Interviewer: The target is peptide deformylase from Chrysiogenaceae: MIHPILTYPDPLLKKISQPVTQFDSALQQLVSDMFDTMYNANGVGLAAPQIGILRRICVLDPASGKEEEAQPLVLINPQILSGEGLTTFEEGCLSVPGYYGEIKRYERIQVQFNDLQGQEQTAILDGFTAIIAQHEMDHLNGKLFIEHLGSSERDLIRRKIRKAMKEGSYQ

The starting binder is: SEFVQVAPPSPRNEPGLRAAFREFARRVANGEEVDPREFYEELKAIAEASGDPPTRYVSLRELARALREGSEEGFIELLREPAQF

Structure prediction before any mutation:
Amino acid sequence: MIHPILTYPDPLLKKISQPVTQFDSALQQLVSDMFDTMYNANGVGLAAPQIGILRRICVLDPASGKEEEAQPLVLINPQILSGEGLTTFEEGCLSVPGYYGEIKRYERIQVQFNDLQGQEQTAILDGFTAIIAQHEMDHLNGKLFIEHLGSSERDLIRRKIRKAMKEGSYQ
Amino acid sequence: SEFVQVAPPSPRNEPGLRAAFREFARRVANGEEVDPREFYEELKAIAEASGDPPTRYVSLRELARALREGSEEGFIELLREPAQF
């Protein structure tokens, strides 16, 4: 099922998401819906708060929107244990449509998370997948990518969005 | 498929990016087996020479497809398109 994606300045995007404690068929259906929503939007990642569900769930696929073999990954209750290597990447976000920024992320992370069955996993993510994962995990803490920009650039983006909303051109 | 970091087109690098694309696409059109990693390494060298940071990801398969299709503007657009998270 496709869910509406919330956009800045929706207040739900600022909220802290809560841990998943029930690994049941409802969770499996939600994760399936999140992948459907992500693929339909040609996104490489999606976090549950972006569809209004305040749960610590991320889905990602670096091959999304490409004629590539799918590489789906689901991160439930993710926690970064370590990070190394800084790289700069120009990020966009489905919840901040039409705006982009150059963001520094770790190019390699060790992440601890639960799978769909609730089993604890630890993985090394690197490159594009590591960047996507960090972006989606920020959503679980109510942080949009613009929070990583210098204050003047972030304020300019916020003013442009406010103006676009008044003019009916935002999205 | 493997994802690689590339620089988006800039005034400094775009002439080089286009020239490299034309040469590699010509080789493919002439029936040569061209490894898209060889093309990627050329793009990387052009970006390094111009000082442009590699702020995009593309796949080697996308690079190979661009060479087969032979569309110079399609290739430039591939490098220009930002990712949606």

Designer: Every structure and outcome here is computed, and none comes from a binding measurement.

Interviewer: In the first trial, does p.Pro82Asn reduce binding to the target?

Designer: No, it is predicted to increase it, so this becomes the reference, the best design so far. In the binder's C-terminal loop, asparagine rests against target Tyr100 just as proline does. Elsewhere, binder Arg65 loses its salt bridge to target Glu67. These contacts don't explain the gain.

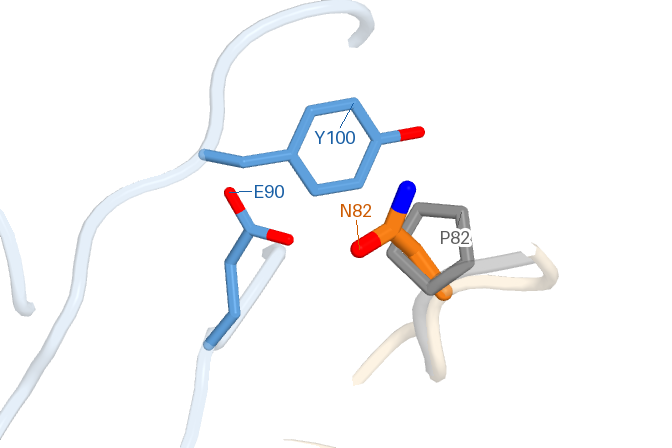
The edit p.Pro82Asn near target Glu90 and Tyr100, with the old side chain gray, the new one orange and target residues blue. Throughout, dashed lines are the polar contacts of just the one model drawn; only those that persist from model to model count as bonds in the text.

Interviewer: Could p.Tyr57His + p.Asn82Arg + p.Ala83Leu cost the binder some of its grip?

Designer: Yes, the modelled grip loosens greatly. Tyr57, on the binder's second strand, lies against target Phe89, Gly127, Phe128 and Ile131. Histidine keeps only the phenylalanines and loses a hydrogen bond to the Phe128 backbone. In the C-terminal loop, Arg82 adds a salt bridge to target Glu90, and Leu83 repeats alanine's contacts. A more polar ring may suit this greasy patch poorly, but the edits can't be separated.

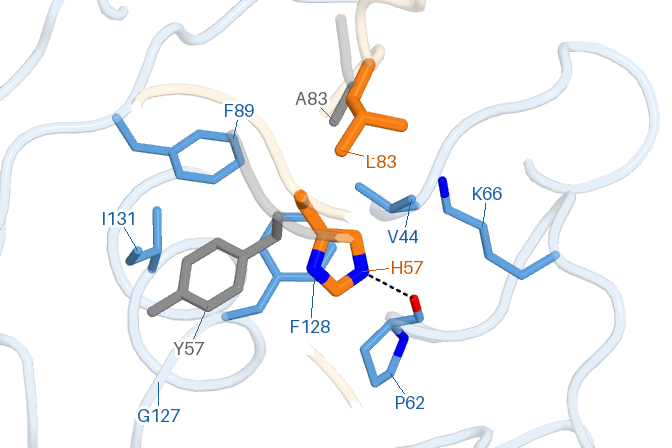
The edits p.Ala83Leu and p.Tyr57His, with target residues including Phe89, Gly127, Phe128 and Ile131.

Interviewer: Does p.Gln5Leu + p.Thr55Leu + p.Gln84Thr compromise recognition of the target?

Designer: Yes, predicted recognition suffers badly. On the binder's first strand, leucine cannot make Gln5's hydrogen bond to target Thr87. Leu55, in the loop before the second strand, loses touch with target Phe89. Near the C-terminus, Gln84 hydrogen-bonds to target Tyr100 and the Cys93 backbone, and the shorter threonine does neither. The lost polar contacts plausibly contribute.

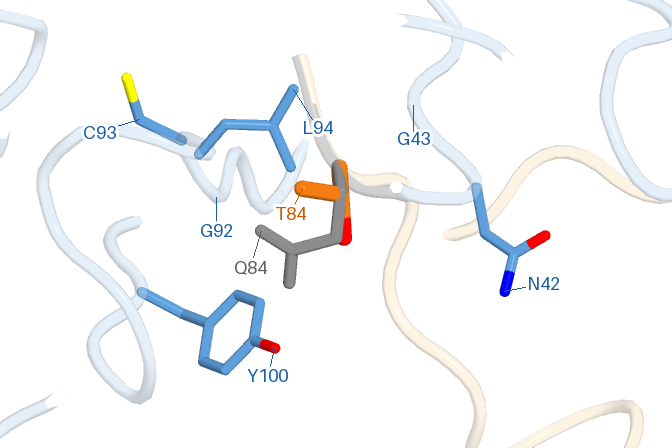
The edit p.Gln84Thr, with target residues including Gly92, Cys93, Leu94 and Tyr100.

Interviewer: Does p.Tyr57Lys + p.Gln84Trp + p.Phe85Tyr reduce binding?

Designer: Yes, predicted binding falls sharply, and no reliable complex emerges, so I can only reason from the reference. Lysine would bring a charge to the hydrophobic patch, and tryptophan would replace Gln84's polar amide with a bulky ring. The binder's terminal Phe85 fills a pocket lined by target Val44, Ile131, Ile132 and His135, where an added hydroxyl might not fit.

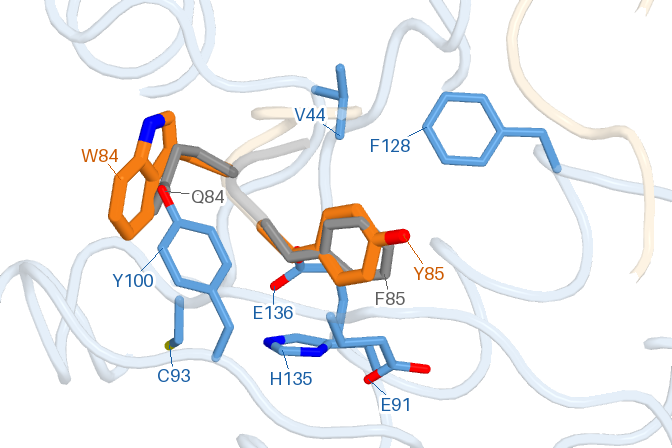
The edits p.Phe85Tyr and p.Gln84Trp, with target residues including Val44, Cys93, Tyr100 and His135.

Interviewer: Could p.Ser1Gln alone weaken the grip?

Designer: Yes, the computed grip loosens, and the reference stays. At the binder's N-terminus, serine and glutamine both only graze target Glu68 and Gln71, so the contacts offer no explanation.

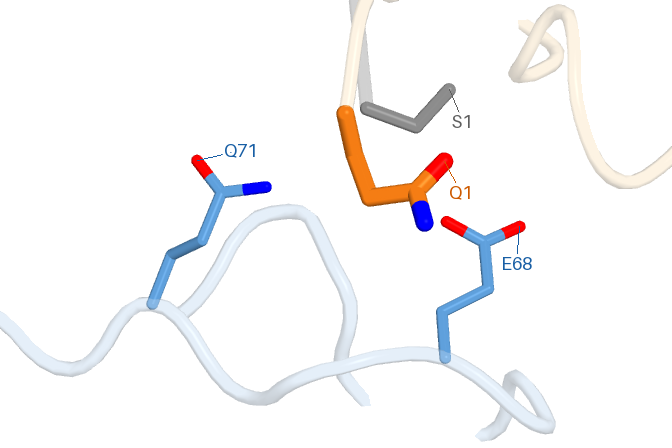
The edit p.Ser1Gln beside target Glu68 and Gln71.

Interviewer: Does p.Thr55Ile + p.Asn82Pro + p.Phe85Gln compromise recognition?

Designer: No, predicted recognition is about the same, so the reference is kept. Binder Ile55, branched like threonine, preserves its contacts and adds packing on target Glu90. Pro82 still meets target Tyr100. Gln85 gives up packing on target Phe89, Phe128 and Ile131, among others, but hydrogen-bonds to His135 and Gln50. Polar gains may offset hydrophobic losses, or the other edits may compensate.

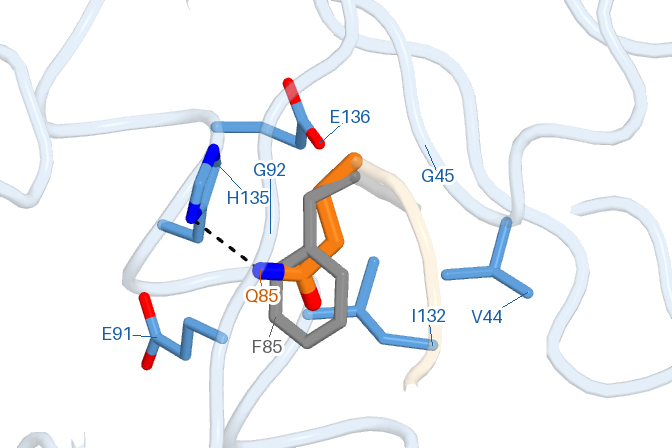
The edit p.Phe85Gln, with target residues including Val44, Gly92, Ile132 and His135.

Interviewer: Does p.Arg61Gln + p.Phe85Leu reduce binding?

Designer: No, it increases in the prediction, and both edits join Asn82 in the new reference. On the binder's third helix, Gln61 leans on target Glu68 as arginine does. Leu85 touches fewer residues than phenylalanine but keeps target Phe89, Glu91, Ile132 and His135, plus the backbone hydrogen bond to Gly92. This enzyme removes the formyl group from N-terminal methionine, so a similarly sized side chain might suit the pocket. Either edit could be responsible.

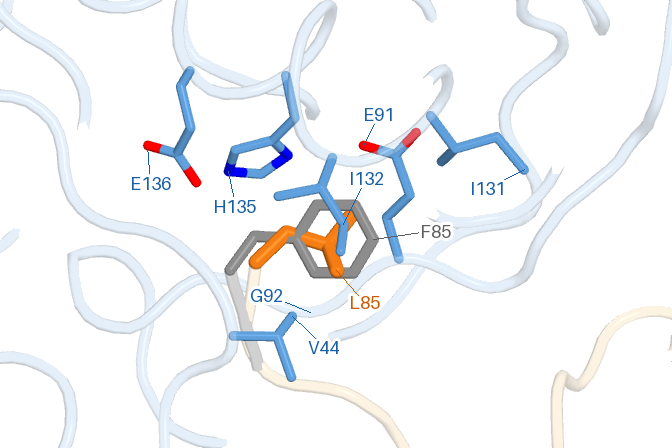
The edit p.Phe85Leu, with target residues including Glu91, Gly92, Ile132 and His135.

Interviewer: Could p.Gln61Trp + p.Asn82Phe cost some grip?

Designer: Yes, the expected loss is large, and the binder has no dependable placement. Both edits swap a modest amide for an aromatic ring, one beside target Glu68 and the other beside target Tyr100. Crowding is possible, though unconfirmed.

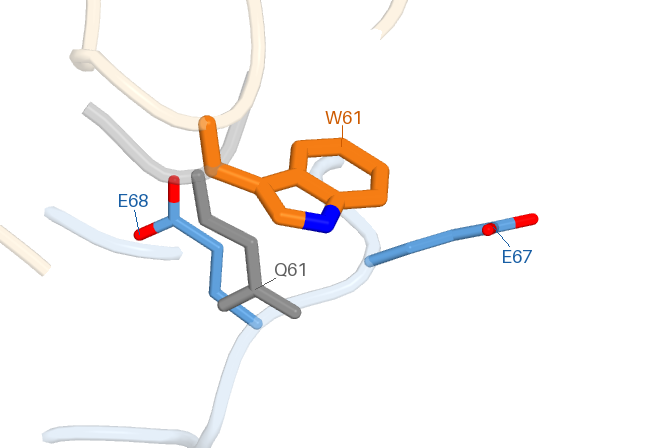
The edit p.Gln61Trp near target Glu67 and Glu68.

Interviewer: Does p.Pro53Lys + p.Tyr57Val + p.Asn82Pro compromise recognition?

Designer: No, modelled recognition improves, and all of these carry forward. In the loop before the binder's second strand, Pro53 has no lasting contact, whereas lysine forms a salt bridge with target Glu102, and binder Thr55 now packs there too. Val57 gives up target Gly127 and Ile131 but keeps Phe89 and Phe128, and valine generally suits strands. Position 82 returns to proline, still against target Tyr100. The salt bridge is an appealing explanation, but it isn't isolated.

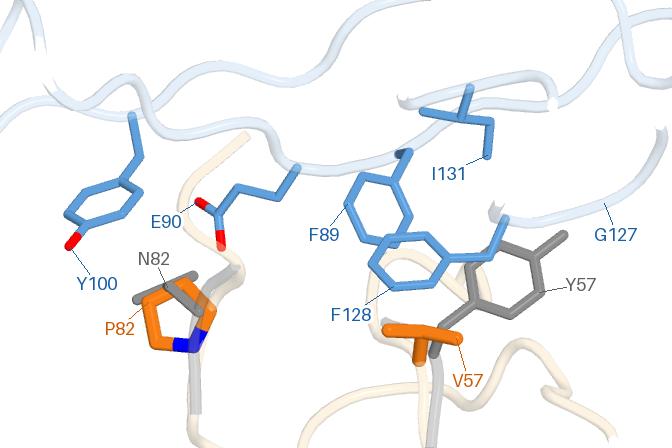
The edits p.Tyr57Val and p.Asn82Pro, with target residues including Phe89, Tyr100, Phe128 and Ile131.

Interviewer: Does p.Glu62Leu + p.Arg65Gln + p.Leu85Phe reduce binding?

Designer: Yes, predicted binding drops steeply, leaving no trustworthy pose. On the reference's third helix, Glu62 forms a salt bridge with target Lys66, and Arg65 hydrogen-bonds to the backbone of target Glu67. The edits remove both charges. Earlier designs accommodate Phe85, which makes the helix edits the likelier suspects.

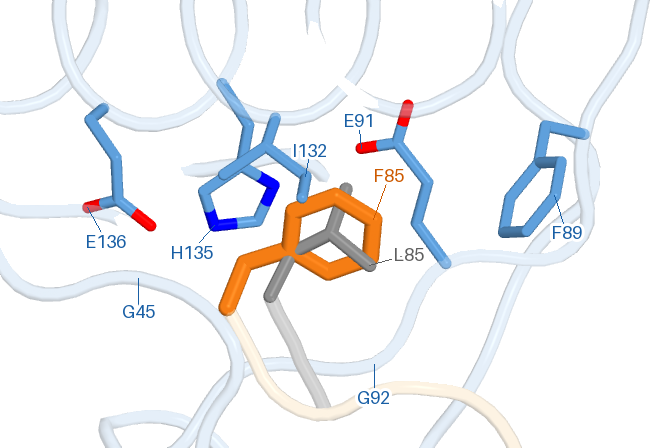
The edit p.Leu85Phe, with target residues including Phe89, Glu91, Ile132 and His135.

Interviewer: Could p.Ser59Arg + p.Gln61Lys + p.Pro82Tyr loosen the grip?

Designer: Yes, by a wide margin in the prediction, and the binding mode becomes uncertain. Ser59, on the binder's second strand, hydrogen-bonds to target Glu68, and Gln61 rests on the same residue. Positive charges might seem ideal there, but arginine may be too long for serine's place. Tyrosine also puts a ring at 82 again, next to target Tyr100. The cause remains open.

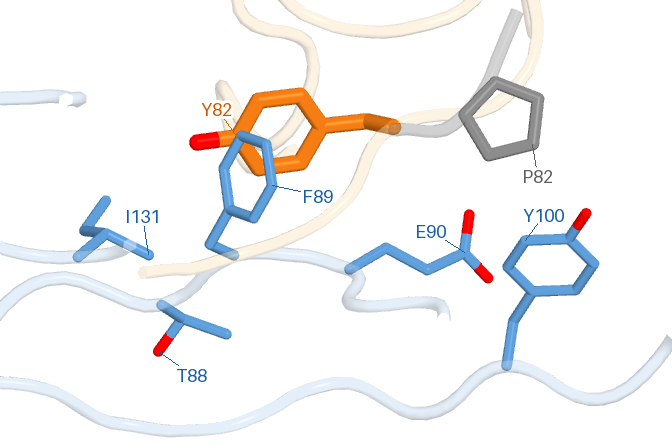
The edit p.Pro82Tyr, with the variant laid onto the earlier design's pose, near target Phe89, Glu90 and Tyr100.

Interviewer: Does p.Gln5Asn + p.Arg65Tyr + p.Leu85Gln compromise recognition?

Designer: Yes, severely as computed, with no convincing complex to inspect. Binder Gln5 hydrogen-bonds to target Thr87 and the Thr88 backbone, and asparagine may fall short. Tyrosine may not reproduce Arg65's bond to target Glu67. Gln85 makes the pocket residue polar, but an earlier combination tolerates it, so I can't single it out.

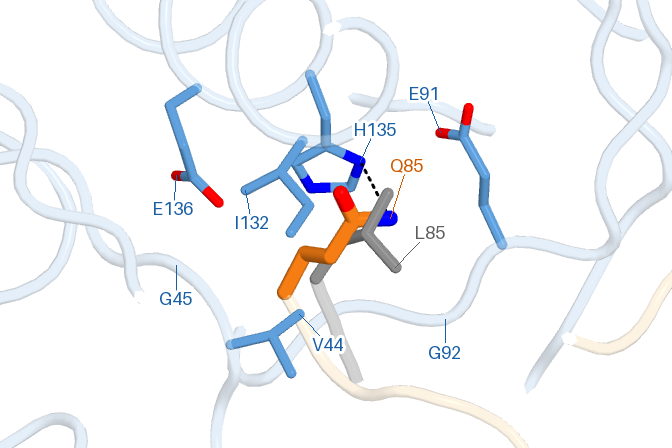
The edit p.Leu85Gln, with target residues including Val44, Glu91, Ile132 and His135.

Interviewer: Does p.Phe3Tyr + p.Thr55Ser + p.Leu85Ile reduce binding?

Designer: Yes, predicted binding is much weaker. On the binder's first strand, Phe3 nestles against target Pro62, Ala63, Lys66 and Phe128. Tyrosine loses Ala63 while gaining hydrogen bonds to target Glu68 and Gln71. Ser55 touches target Tyr100 but loses threonine's packing on Thr88, Phe89 and Glu102 and its backbone bond to Glu90. Binder Gln5 also changes partners, while Ile85 keeps most pocket contacts. I suspect disturbed pairing along the target's strand.

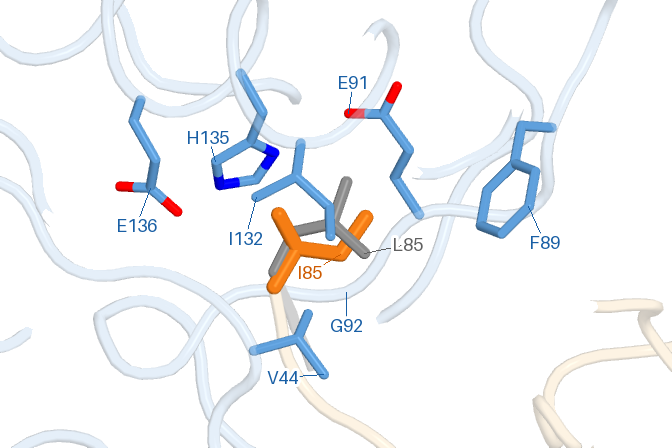
The edit p.Leu85Ile, with target residues including Val44, Phe89, Ile132 and His135.

Interviewer: Could p.Lys53Arg + p.Gln84Ile + p.Leu85Gln cost some grip?

Designer: Yes, the modelled grip loosens greatly. Binder Arg53 trades target Glu102 for salt bridges with Glu90 and Glu153. Ile84 loses all of glutamine's hydrogen bonds and merely brushes target Ala41 and Asn42, while Gln85 only skims target Leu94. The tail has apparently left its pocket. Gln85 stays inside when paired with Gln84 earlier, which suggests that Gln84 helps hold it there.

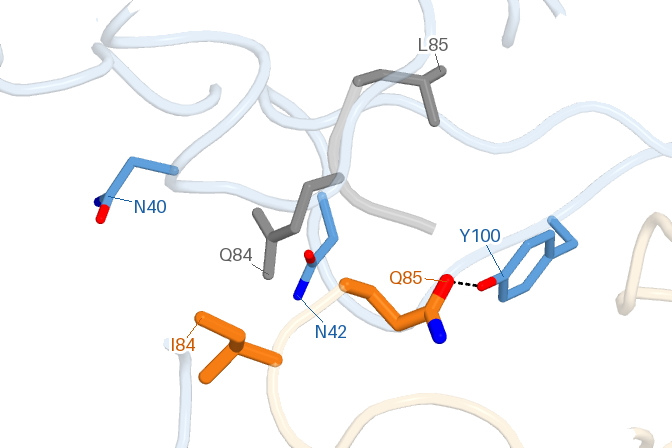
The edits p.Leu85Gln and p.Gln84Ile, with the old binder laid onto the new pose, near target Asn40, Asn42 and Tyr100.

Interviewer: Does p.Glu62Tyr compromise recognition?

Designer: Yes, predicted recognition is far poorer, with no credible pose. This helix edit stands alone, so the loss belongs to it. Glutamate pairs with target Lys66 despite the like charge of target Glu68 nearby, and neutral tyrosine cannot make that salt bridge. Losing it may also explain the result with Leu62, although tyrosine's bulk could contribute.

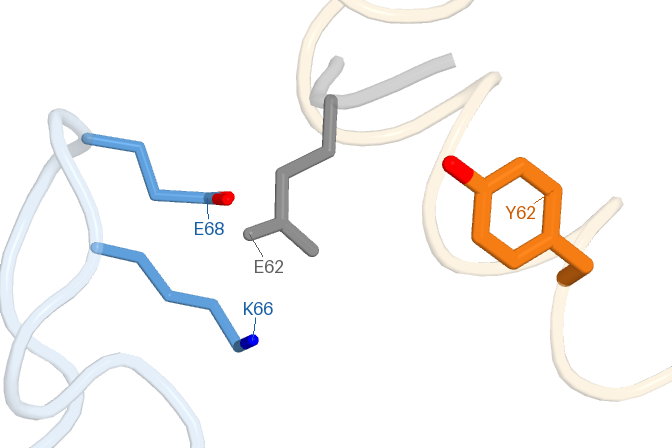
The edit p.Glu62Tyr, with the variant laid onto the earlier design's pose, beside target Lys66 and Glu68.

Interviewer: Which design is best overall?

Designer: The reference from trial nine, which differs from the start by p.Pro53Lys + p.Tyr57Val + p.Arg61Gln + p.Phe85Leu. It is predicted to bind far better, with a confidently modelled interface.

Its sequence is: SEFVQVAPPSPRNEPGLRAAFREFARRVANGEEVDPREFYEELKAIAEASGDKPTRVVSLQELARALREGSEEGFIELLREPAQL

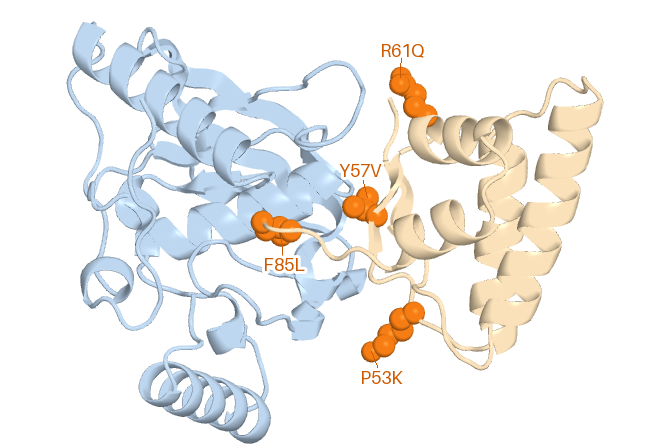
The whole final complex, with the target pale blue, the binder pale orange and side chains that differ from the start as orange spheres.

Interviewer: What does this target want from a binder?

Designer: The predictions favor a tail that makes backbone hydrogen bonds to target Val44 and Gly92, with Gln84 reaching target Cys93 and Tyr100 and a medium-sized hydrophobic residue, Leu85, in the pocket. They favor nonpolar Phe3, Val57 and Ala83 around target Phe128. Along the target's strand, they favor Gln5 for hydrogen bonds and a branched residue such as threonine at 55. Lys53 complements target Glu102, Arg56 pairs with target Glu90, and Glu62 pairs with target Lys66. Ser59, Gln61 and Arg65 meet the target's acidic loop.

The clearest things to avoid are tyrosine at binder position 62 and, less strongly, glutamine at position 1. Replacing Gln5, Gln84 or Arg65, or putting large residues at 82, also accompanies weaker predicted binding, but only in combined edits, so those warnings are less certain.